Antibody replacements against a Streptomyces cupredoxin domain

The binder, an antibody Fv, covers a surface of loops and adjoining strands on a cupredoxin domain-containing protein from Streptomyces. All structures and binding outcomes here are computer predictions, and none has been measured.

Target: MALGATVALLLATACADGDNEPATSPSPTETGSITMEDFAFSPANPEVRPGEKITVANKDSAPHTVTATEGDAFDTGNISGGDSGTFTAPSQAGRYAFVCTLHPNMTGTLVVR

Starting binder: VH: QVQLVQSGAEVKKPGSSVKVSCKASGGSFSDSLVSWVRQAPGQGLEWMGGILPILGMTNYAQKFQGRVTITADESTSTAYMELSSLRSEDTAVYYCARSPPGRNTGFAIWGQGTMVTVSS VL: DIQMTQSPSTLSASVGDRVTITCRASRDIYGTLAWYQQKPGKAPKLLIYLAKKLQSGVPSRFSGSGSGTEFTLTISSLQPDDFATYYCQQSFDPYPYTFGGGTKVEIK

Folding the sequences together gives this model.
């Protein structure tokens, strides 16, 4: 926490950021990430915590989605090529299949635990 | 390593149906699209339809809509293609093919082909 | 349906020649193009996927290029094993997937 000591009274000696940083402070909720590249999800089976915000980066030029296959649990909608989007992991632990609805053999499984 | 083994050649009369099987072995089955592609003698390749077994999702080329049914049995790792109301123009080699699991990149794995001959 | 137009339909070449086959899509397919080799009586064999990526086990004399609607398969130095028919295929729109009409590469 390089800045914590200097402006720590403003930033949270009591700490919101838990640790650090504009931008980066670890909190109990981690930001998971999924990359879409070469018409595939990486990782294909991401492991996340309940309620975690997940960042999805589209490195292809084609649009893609991250869409749960059941129950409307999550759906990023179209993420244009080169853009990023987010979704929130379900609050209930479990395994949630997802797909790109534009390319349905592009699949993965979100593991919430 | 996934391999696809198809059922044997068939000779059929016009108006009948044929059901071709495609058994996968040596890897996962449910998480990759299984496609059916045919090739008439001396002709090119024609995609007919496919199934993604984990989702139960089927898609058919419009040309075959209403005549083709594609199914999968996960317990035996086998996909099936049934073509009804056969005509002489349906004489072809029928292939099953798969992409790598969870990717939309092309058909890396092909069955050996099943010759279906429709003749009176 | 996305139409895939392949040219030439037939090509005569000698061992050692540089061979170029082209494929045009009727719309942008975002590089989701595959190339296959097929020999008589055999299933097609994947050579190139995503326009430019060499499938495992395919000799490096095969290469793919192109983007948007125009794609090329190149064989840098034709070998005896390369006399075959070649097909392109788009995998952008699976409703339906479509193939080019094929290019037969024959010995001169």
């Amino acid at each position: 926490m390089a800045l914590g000591a200097t402006v720590a009274l403003l930033l949270a000696t009591a700490c919101a950021d838990g640790d650090n940083e504009p931008a980066t402070s670890p909190s109990p909720t981690e930001t998971g990430s999924i990359t879409m590249e070469d018409f595939a999800f990486s990782p294909a089976n991401p492991e996340v915590r309940p309620g975690e915000k997940i960042t999805v980066a589209n490195k292809d030029s084609a649009p893609h989605t991250v869409t749960a296959t059941e129950g409307d649990a999550f759906d990023t909608g179209n993420i244009s090529g080169g853009d990023s989007g987010t979704f929130t992991a379900p609050s209930q632990a479990g395994r949630y299949a997802f797909v790109c609805t534009l390319h349905p053999n592009m699949t993965g499984t979100l593991v919430v635990r | 390593q996934v391999q696809l083994v198809q059922s044997g050649a068939e000779v059929k009369k016009p108006g009948s149906s044929v059901k071709v099987s495609c058994k996968a072995s040596g890897g996962s089955f449910s998480d990759s699209l299984v496609s059916w592609v045919r090739q008439a003698p001396g002709q090119g390749l024609e995609w007919m339809g496919g199934i993604l077994p984990i989702l139960g999702m089927t898609n058919y080329a419009q040309k075959f809509q209403g005549r083709v049914t594609i199914t999968a049995d996960e317990s035996t790792s086998t996909a099936y293609m049934e073509l009804s109301s056969l005509r002489s123009e349906d004489t072809a080699v029928y292939y099953c093919a798969r992409s790598p699991p969870g990717r939309n990149t092309g058909f890396a794995i092909w069955g050996q082909g099943t010759m279906v001959t429709v003749s009176s | 349906d996305i139409q895939m137009t392949q040219s030439p339909s037939t090509l005569s070449a000698s061992v050692g020649d540089r061979v170029t086959i082209t494929c045009r899509a009727s719309r942008d397919i975002y590089g989701t193009l595959a190339w296959y080799q097929q020999k008589p009586g055999k299933a097609p064999k994947l050579l190139i996927y995503l326009a430019k990526k060499l499938q495992s086990g395919v000799p490096s004399r095969f290469s793919g290029s192109g983007s948007g609607t125009e794609f090329t398969l190149t064989i840098s130095s034709l070998q005896p094993d390369d006399f075959a028919t070649y097909y392109c295929q788009q995998s952008f729109d699976p409703y339906p997937y479509t193939f080019g009409g094929g290019t037969k590469v024959e010995i001169k």

Numbering runs sequentially along each chain. Binder residues are marked heavy-chain or light-chain, and unmarked residues are the target's. Each step alters the parent, the best design so far, which stays unchanged unless a successor is named.

1. Problem: Assume M to R at heavy-chain position 57 is introduced. Is binding predicted to drop? Solution: No, it is predicted to stay about level. This CDR-H2 methionine only grazes P104, and arginine finds no lasting partner, so little seems to be at stake.

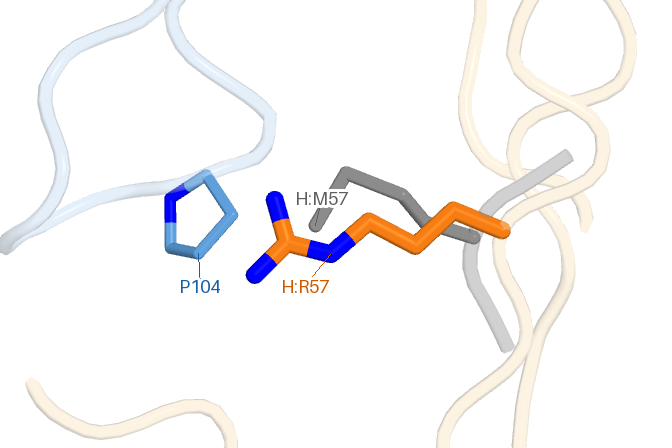
Heavy-chain M to R at position 57 near P104, with the old side chain gray, the new one orange and target residues blue. The close-ups each come from a single predicted structure, whose polar contacts are dashed; the discussion ignores those that don't recur across predictions.

2. Problem: Does L to S at light-chain position 50 make binding tighter or looser? Solution: Looser, by prediction. The CDR-L2 leucine rests against D38 and F39, while the serine variant cannot be placed reliably. Small, polar serine probably fails to cover the phenylalanine ring.

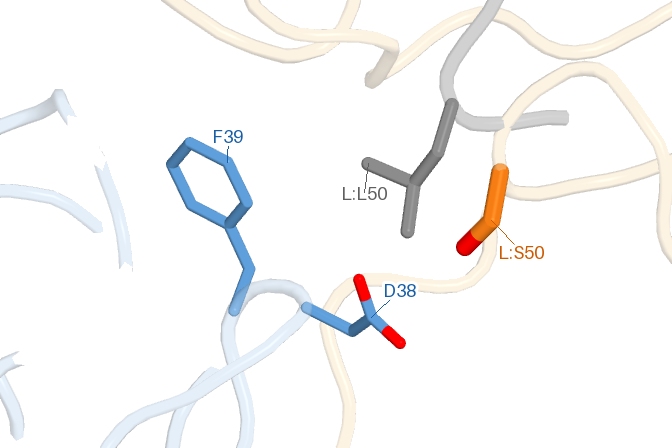
Light-chain L to S at position 50, with D38 and F39.

3. Problem: How does the variant with L to S at heavy-chain position 33 compare with the parent? Solution: It is predicted to bind more weakly. The CDR-H1 leucine lies against N105, and with serine the binding geometry is uncertain. Even a polar target residue may benefit from a nonpolar neighbour's bulk.

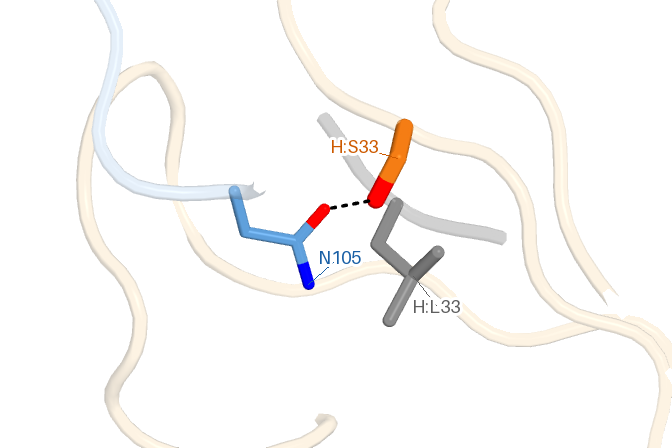
Heavy-chain L to S at position 33, with N105.

4. Problem: What is the estimated effect of combining heavy-chain G to N at position 102, heavy-chain N to K at 104 and light-chain L to F at 50? Solution: Binding weakens greatly, by this estimate. In the parent's CDR-H3, the glycine skims F39, A40 and N105 through T107, while the asparagine touches F39 and hydrogen-bonds to it, backbone to backbone. The leucine also meets F39. Larger residues may crowd this area, but no dependable complex emerges, and no single replacement can be blamed.

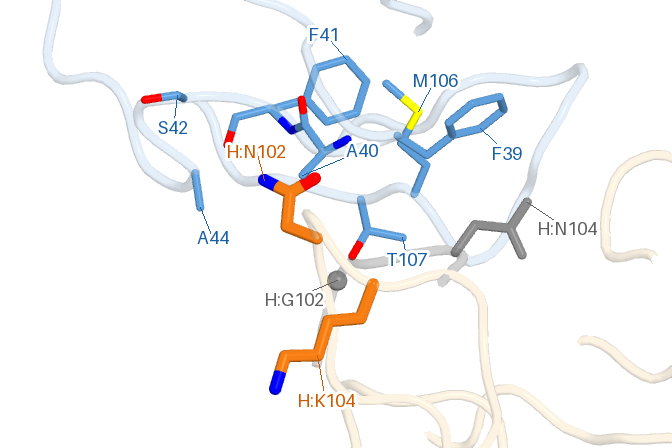
Heavy-chain G to N at position 102 and N to K at 104, overlaid on the parent's pose near F39, A40 and T107.

5. Problem: Might N to Y at heavy-chain position 104 be expected to bind more poorly? Solution: Yes, poorer binding is expected. Asparagine fits against F39 and pairs with its backbone, whereas the tyrosine variant has no trustworthy placement. The ring may be too bulky here.

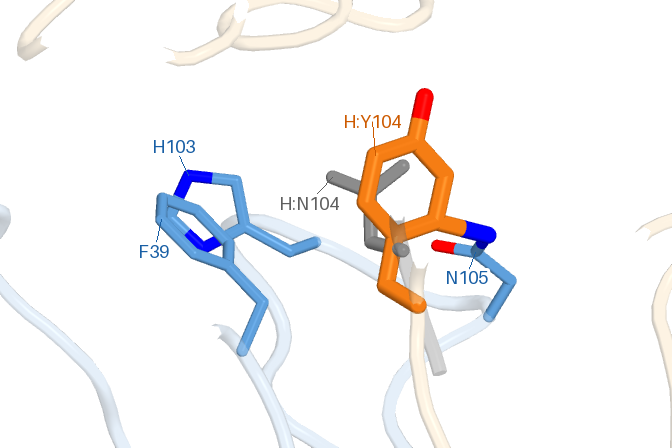
Heavy-chain N to Y at position 104, with F39, H103 and N105.

6. Problem: Suppose Y to V is made at light-chain position 95. Is binding predicted to fall? Solution: No, it should hold roughly steady. The CDR-L3 tyrosine leans on P104 and the shorter valine makes no persistent contact, suggesting that this ring-against-proline contact is dispensable.

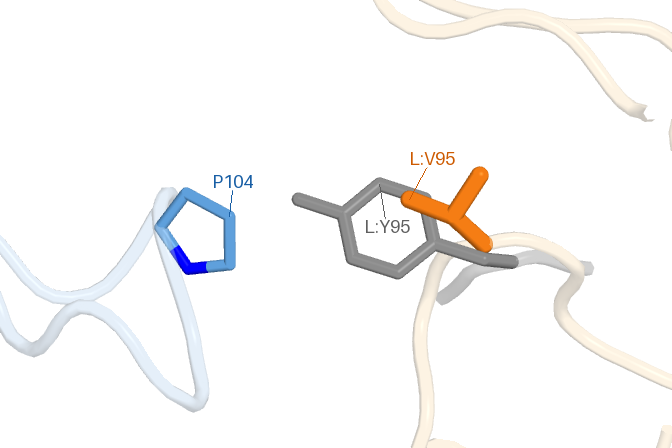
Light-chain Y to V at position 95, with P104.

7. Problem: Does N to D at heavy-chain position 104 tighten or loosen binding? Solution: Neither; predicted binding is about the same. Aspartate, similar in size to asparagine, trades the F39 contacts for contact with N105. Heavy-chain R103 gains a hydrogen bond to the D38 backbone and light-chain F92 settles against A62, possibly compensating.

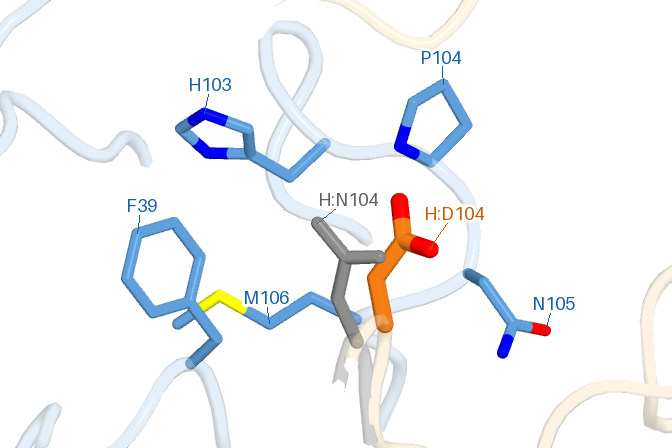
Heavy-chain N to D at position 104, with F39 and N105.

8. Problem: How does the binder fare with heavy-chain T to A at position 58, heavy-chain P to R at 100 and light-chain F to Y at 92? Solution: It is predicted to bind more tightly and becomes the parent. Neither heavy-chain position holds a steady target contact, before or after. In CDR-L3, phenylalanine only brushes A62, L102 and H103, while tyrosine sits against H103. Heavy-chain D31 gains a backbone hydrogen bond to T107, and light-chain Y95 eases off P104. The new contacts may help, but the replacements' separate contributions are unknown.

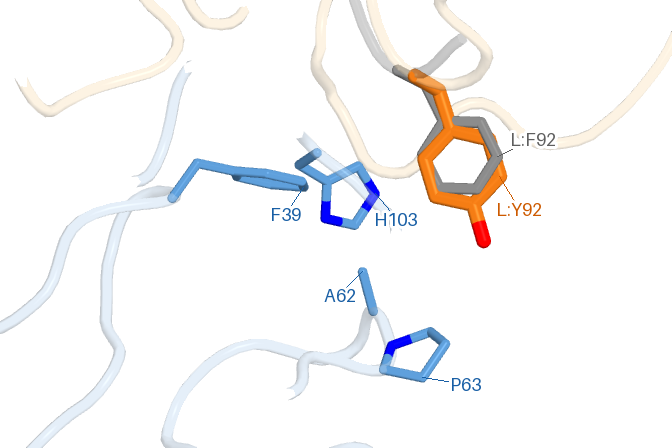
Light-chain F to Y at position 92, with A62 and H103.

9. Problem: Do heavy-chain D to E at position 31, light-chain T to L at 32 and light-chain Y to G at 95 together strengthen, weaken or preserve binding? Solution: They weaken it sharply, by this estimate. In the parent, the aspartate bonds to T107, the CDR-L1 threonine meets F39 and the tyrosine grazes P104. The variant has no reliable pose, so crowding at F39 is only one possible cause.

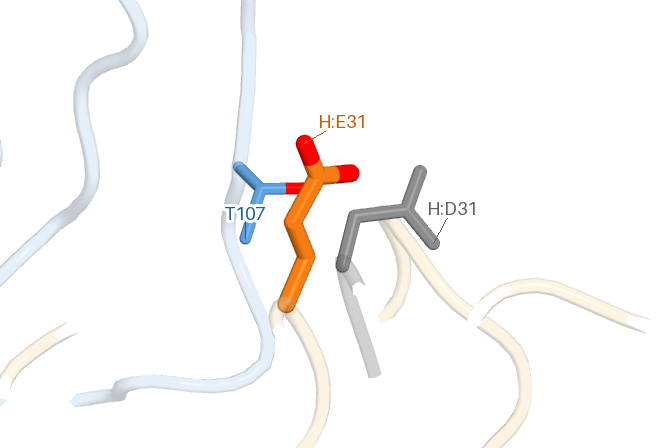
Heavy-chain D to E at position 31, with T107.

10. Problem: Might heavy-chain D to L at position 31 with light-chain Y to G at 92 be expected to bind more poorly? Solution: No, it should bind better, and it becomes the parent. Leucine lies against T107, where aspartate makes a backbone hydrogen bond, and may suit threonine's methyl group. Glycine exchanges ring contact with H103 for a backbone hydrogen bond, perhaps by allowing a closer approach. Nearby, light-chain P94 shifts from P104 to L102, light-chain Y95 regains P104, heavy-chain L33 swaps a bond to N105 for packing, and light-chain Y97 loses its N105 bond. Neither replacement can be credited alone.

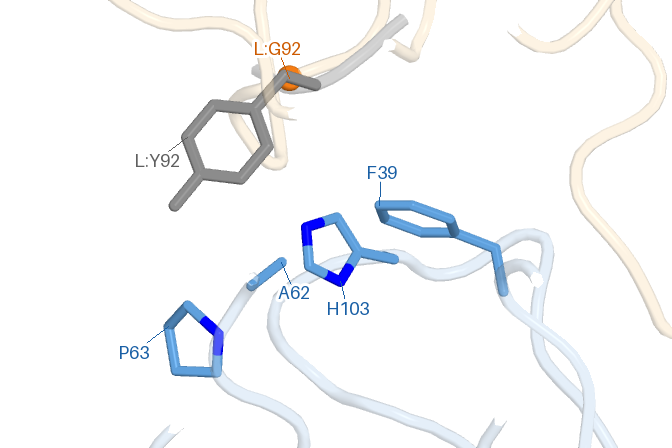
Light-chain Y to G at position 92, with A62 and H103.

11. Problem: Assume heavy-chain I to L at position 54 and light-chain Y to L at 30 are introduced. Is binding predicted to drop? Solution: Yes, it is predicted to drop steeply. The CDR-H2 isoleucine presses on T69, but leucine merely skims T69 and A97. The CDR-L1 tyrosine spans S61 and A62, while leucine keeps only A62. Light-chain G92 loses its H103 bond, though heavy-chain L33 gains one to N105. Shape appears to matter beyond hydrophobicity.

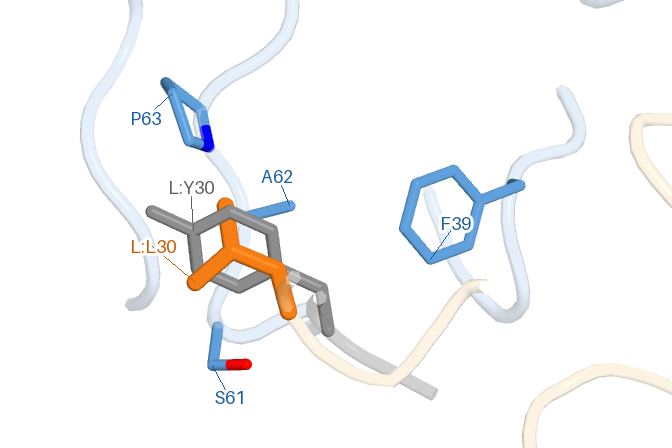
Light-chain Y to L at position 30, with S61, A62 and P63.

12. Problem: Is binding tighter or looser with heavy-chain I to N at position 54 and light-chain Y to M at 30? Solution: Much looser, by prediction. Polar asparagine only brushes T69 and E70. Methionine keeps tyrosine's S61 and A62 contacts and adds F39, yet heavy-chain L33 no longer nestles against N105, nor light-chain K53 against D38. These scattered losses may outweigh the addition.

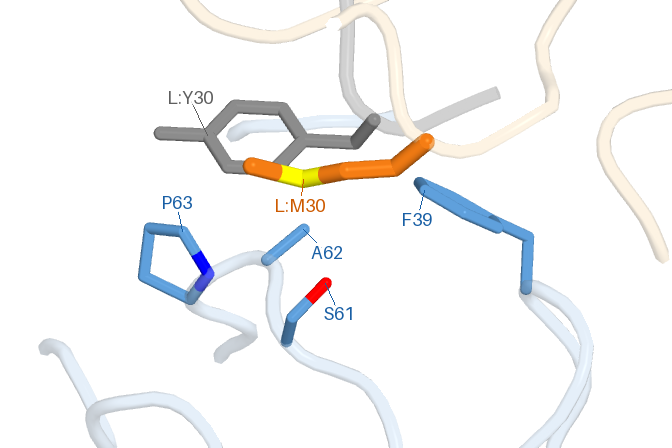
Light-chain Y to M at position 30, with F39, S61 and A62.

13. Problem: How does I to S at heavy-chain position 54, alone, compare with the parent? Solution: It is predicted to bind more weakly. Serine hardly reaches T69, suggesting that isoleucine's branched, nonpolar bulk supplies a useful contact.

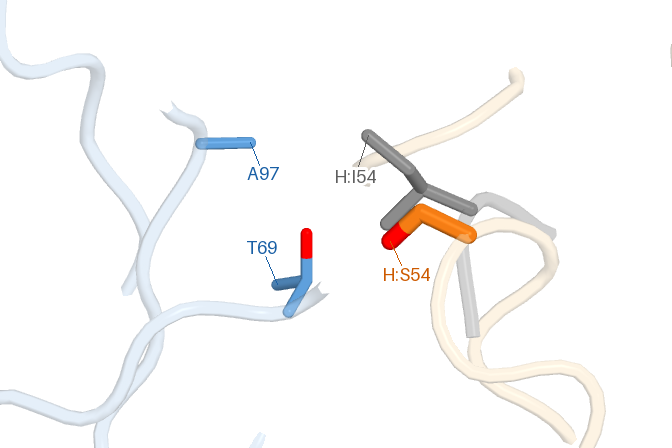
Heavy-chain I to S at position 54, with T69 and A97.

14. Problem: What is the estimated effect of heavy-chain I to P at position 54 with light-chain Y to G at 97? Solution: Binding weakens, by this estimate. Proline gives up T69, and glycine removes a light CDR-L3 touch on P104 and N105. Light-chain G92 loses its H103 bond as heavy-chain L33 gains one to N105. Losing T69 plausibly contributes, as with serine.

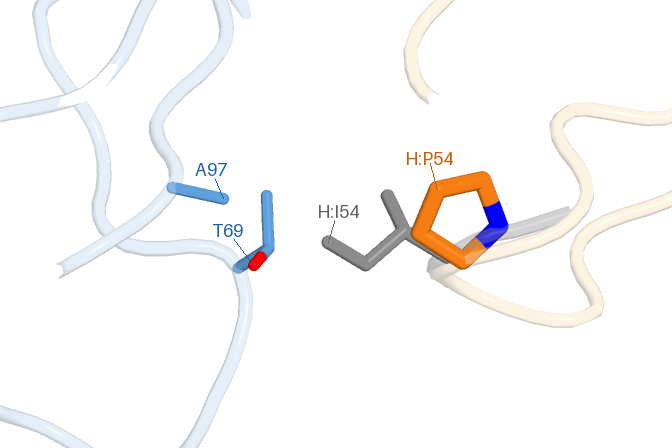
Heavy-chain I to P at position 54, with T69 and A97.

15. Problem: Might heavy-chain L to R at position 31 with heavy-chain N to T at 104 be expected to bind more poorly? Solution: Yes, far poorer binding is expected. Arginine trades T107 contact for a hydrogen bond to T109, and threonine leaves F39 for a backbone bond to N105. Heavy-chain L33 also bonds to N105, but heavy-chain R103 loses its backbone pairing there, and light-chain K53 draws back from D38. The new bonds apparently cannot compensate.

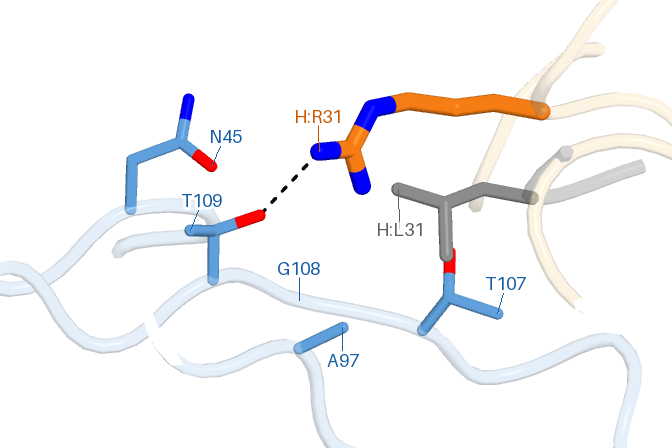
Heavy-chain L to R at position 31, with T107 and T109.

16. Problem: Suppose M to R at heavy-chain position 57 is introduced into the present parent. Is binding predicted to drop? Solution: No, it is predicted to rise, and this variant becomes the parent. Neither residue steadily contacts the target, and light-chain Y95 slips off P104, so contacts do not explain the gain. The same replacement is neutral in step 1, so its effect seems to depend on the surrounding sequence.

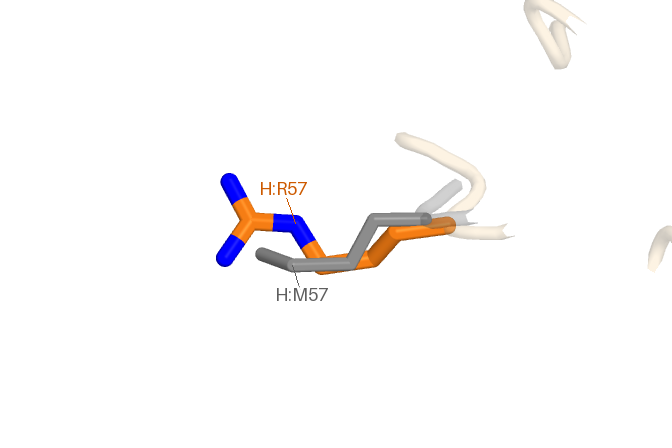
Heavy-chain M to R at position 57, with no target residue close enough to draw.

17. Problem: Does L to R at heavy-chain position 31, alone, tighten or loosen binding? Solution: It loosens binding greatly, by prediction. Arginine still touches T107 and bonds to T109, and light-chain Y95 regains P104, but leucine's backbone hydrogen bond to T107 is gone. A long, charged side chain may sit poorly on this strand.

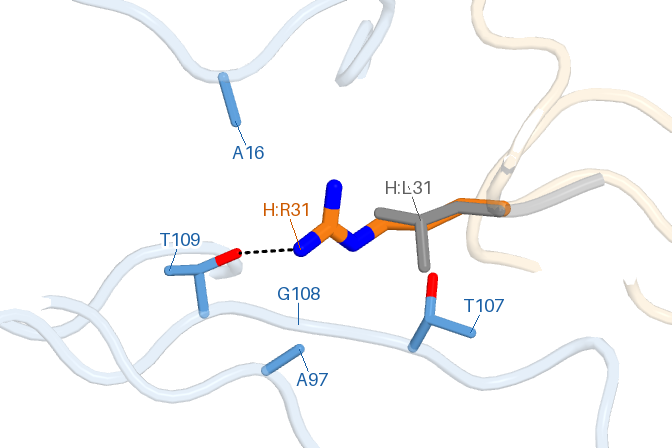
Heavy-chain L to R at position 31, with T107, G108 and T109.

The best design comes from step 16 and is predicted to bind far better than the start, with a confidently modelled interface. It carries heavy-chain D to L at position 31, M to R at 57, T to A at 58 and P to R at 100, plus light-chain F to G at 92.

Final binder: VH: QVQLVQSGAEVKKPGSSVKVSCKASGGSFSLSLVSWVRQAPGQGLEWMGGILPILGRANYAQKFQGRVTITADESTSTAYMELSSLRSEDTAVYYCARSRPGRNTGFAIWGQGTMVTVSS VL: DIQMTQSPSTLSASVGDRVTITCRASRDIYGTLAWYQQKPGKAPKLLIYLAKKLQSGVPSRFSGSGSGTEFTLTISSLQPDDFATYYCQQSGDPYPYTFGGGTKVEIK

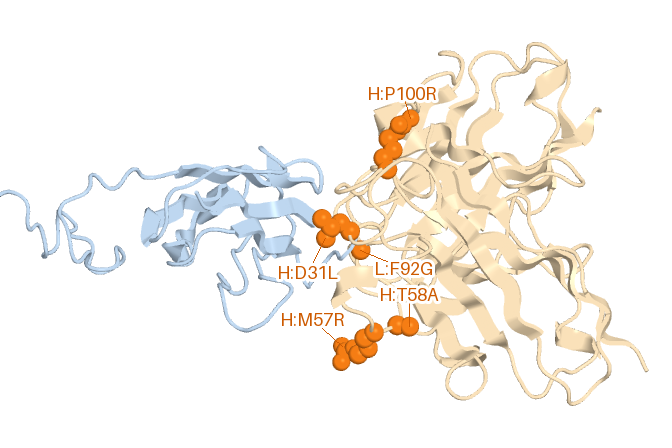
The final complex, with the target pale blue, the binder pale orange and side chains differing from the start as orange spheres.

For this target, the predictions favor snug nonpolar contacts around a core of backbone hydrogen bonds. In that core, heavy-chain G102, R103 and N104 pair with T107, N105 and F39, respectively. Heavy-chain position 104 tolerates asparagine or the similarly sized aspartate. Around it, the predictions favor heavy-chain L31 against T107, heavy-chain L33 against N105, heavy-chain I54 against T69, and light-chain L50 against D38 and F39, beside the salt bridge from light-chain K53 to D38. Light-chain Y30, T32 and G92 are worth keeping, although they are tested only in combinations, while light-chain position 95 appears not to need its ring.

The predictions disfavor serine at heavy-chain positions 33 and 54 or light-chain position 50, tyrosine at heavy-chain position 104, and arginine at heavy-chain position 31, even though it adds a hydrogen bond.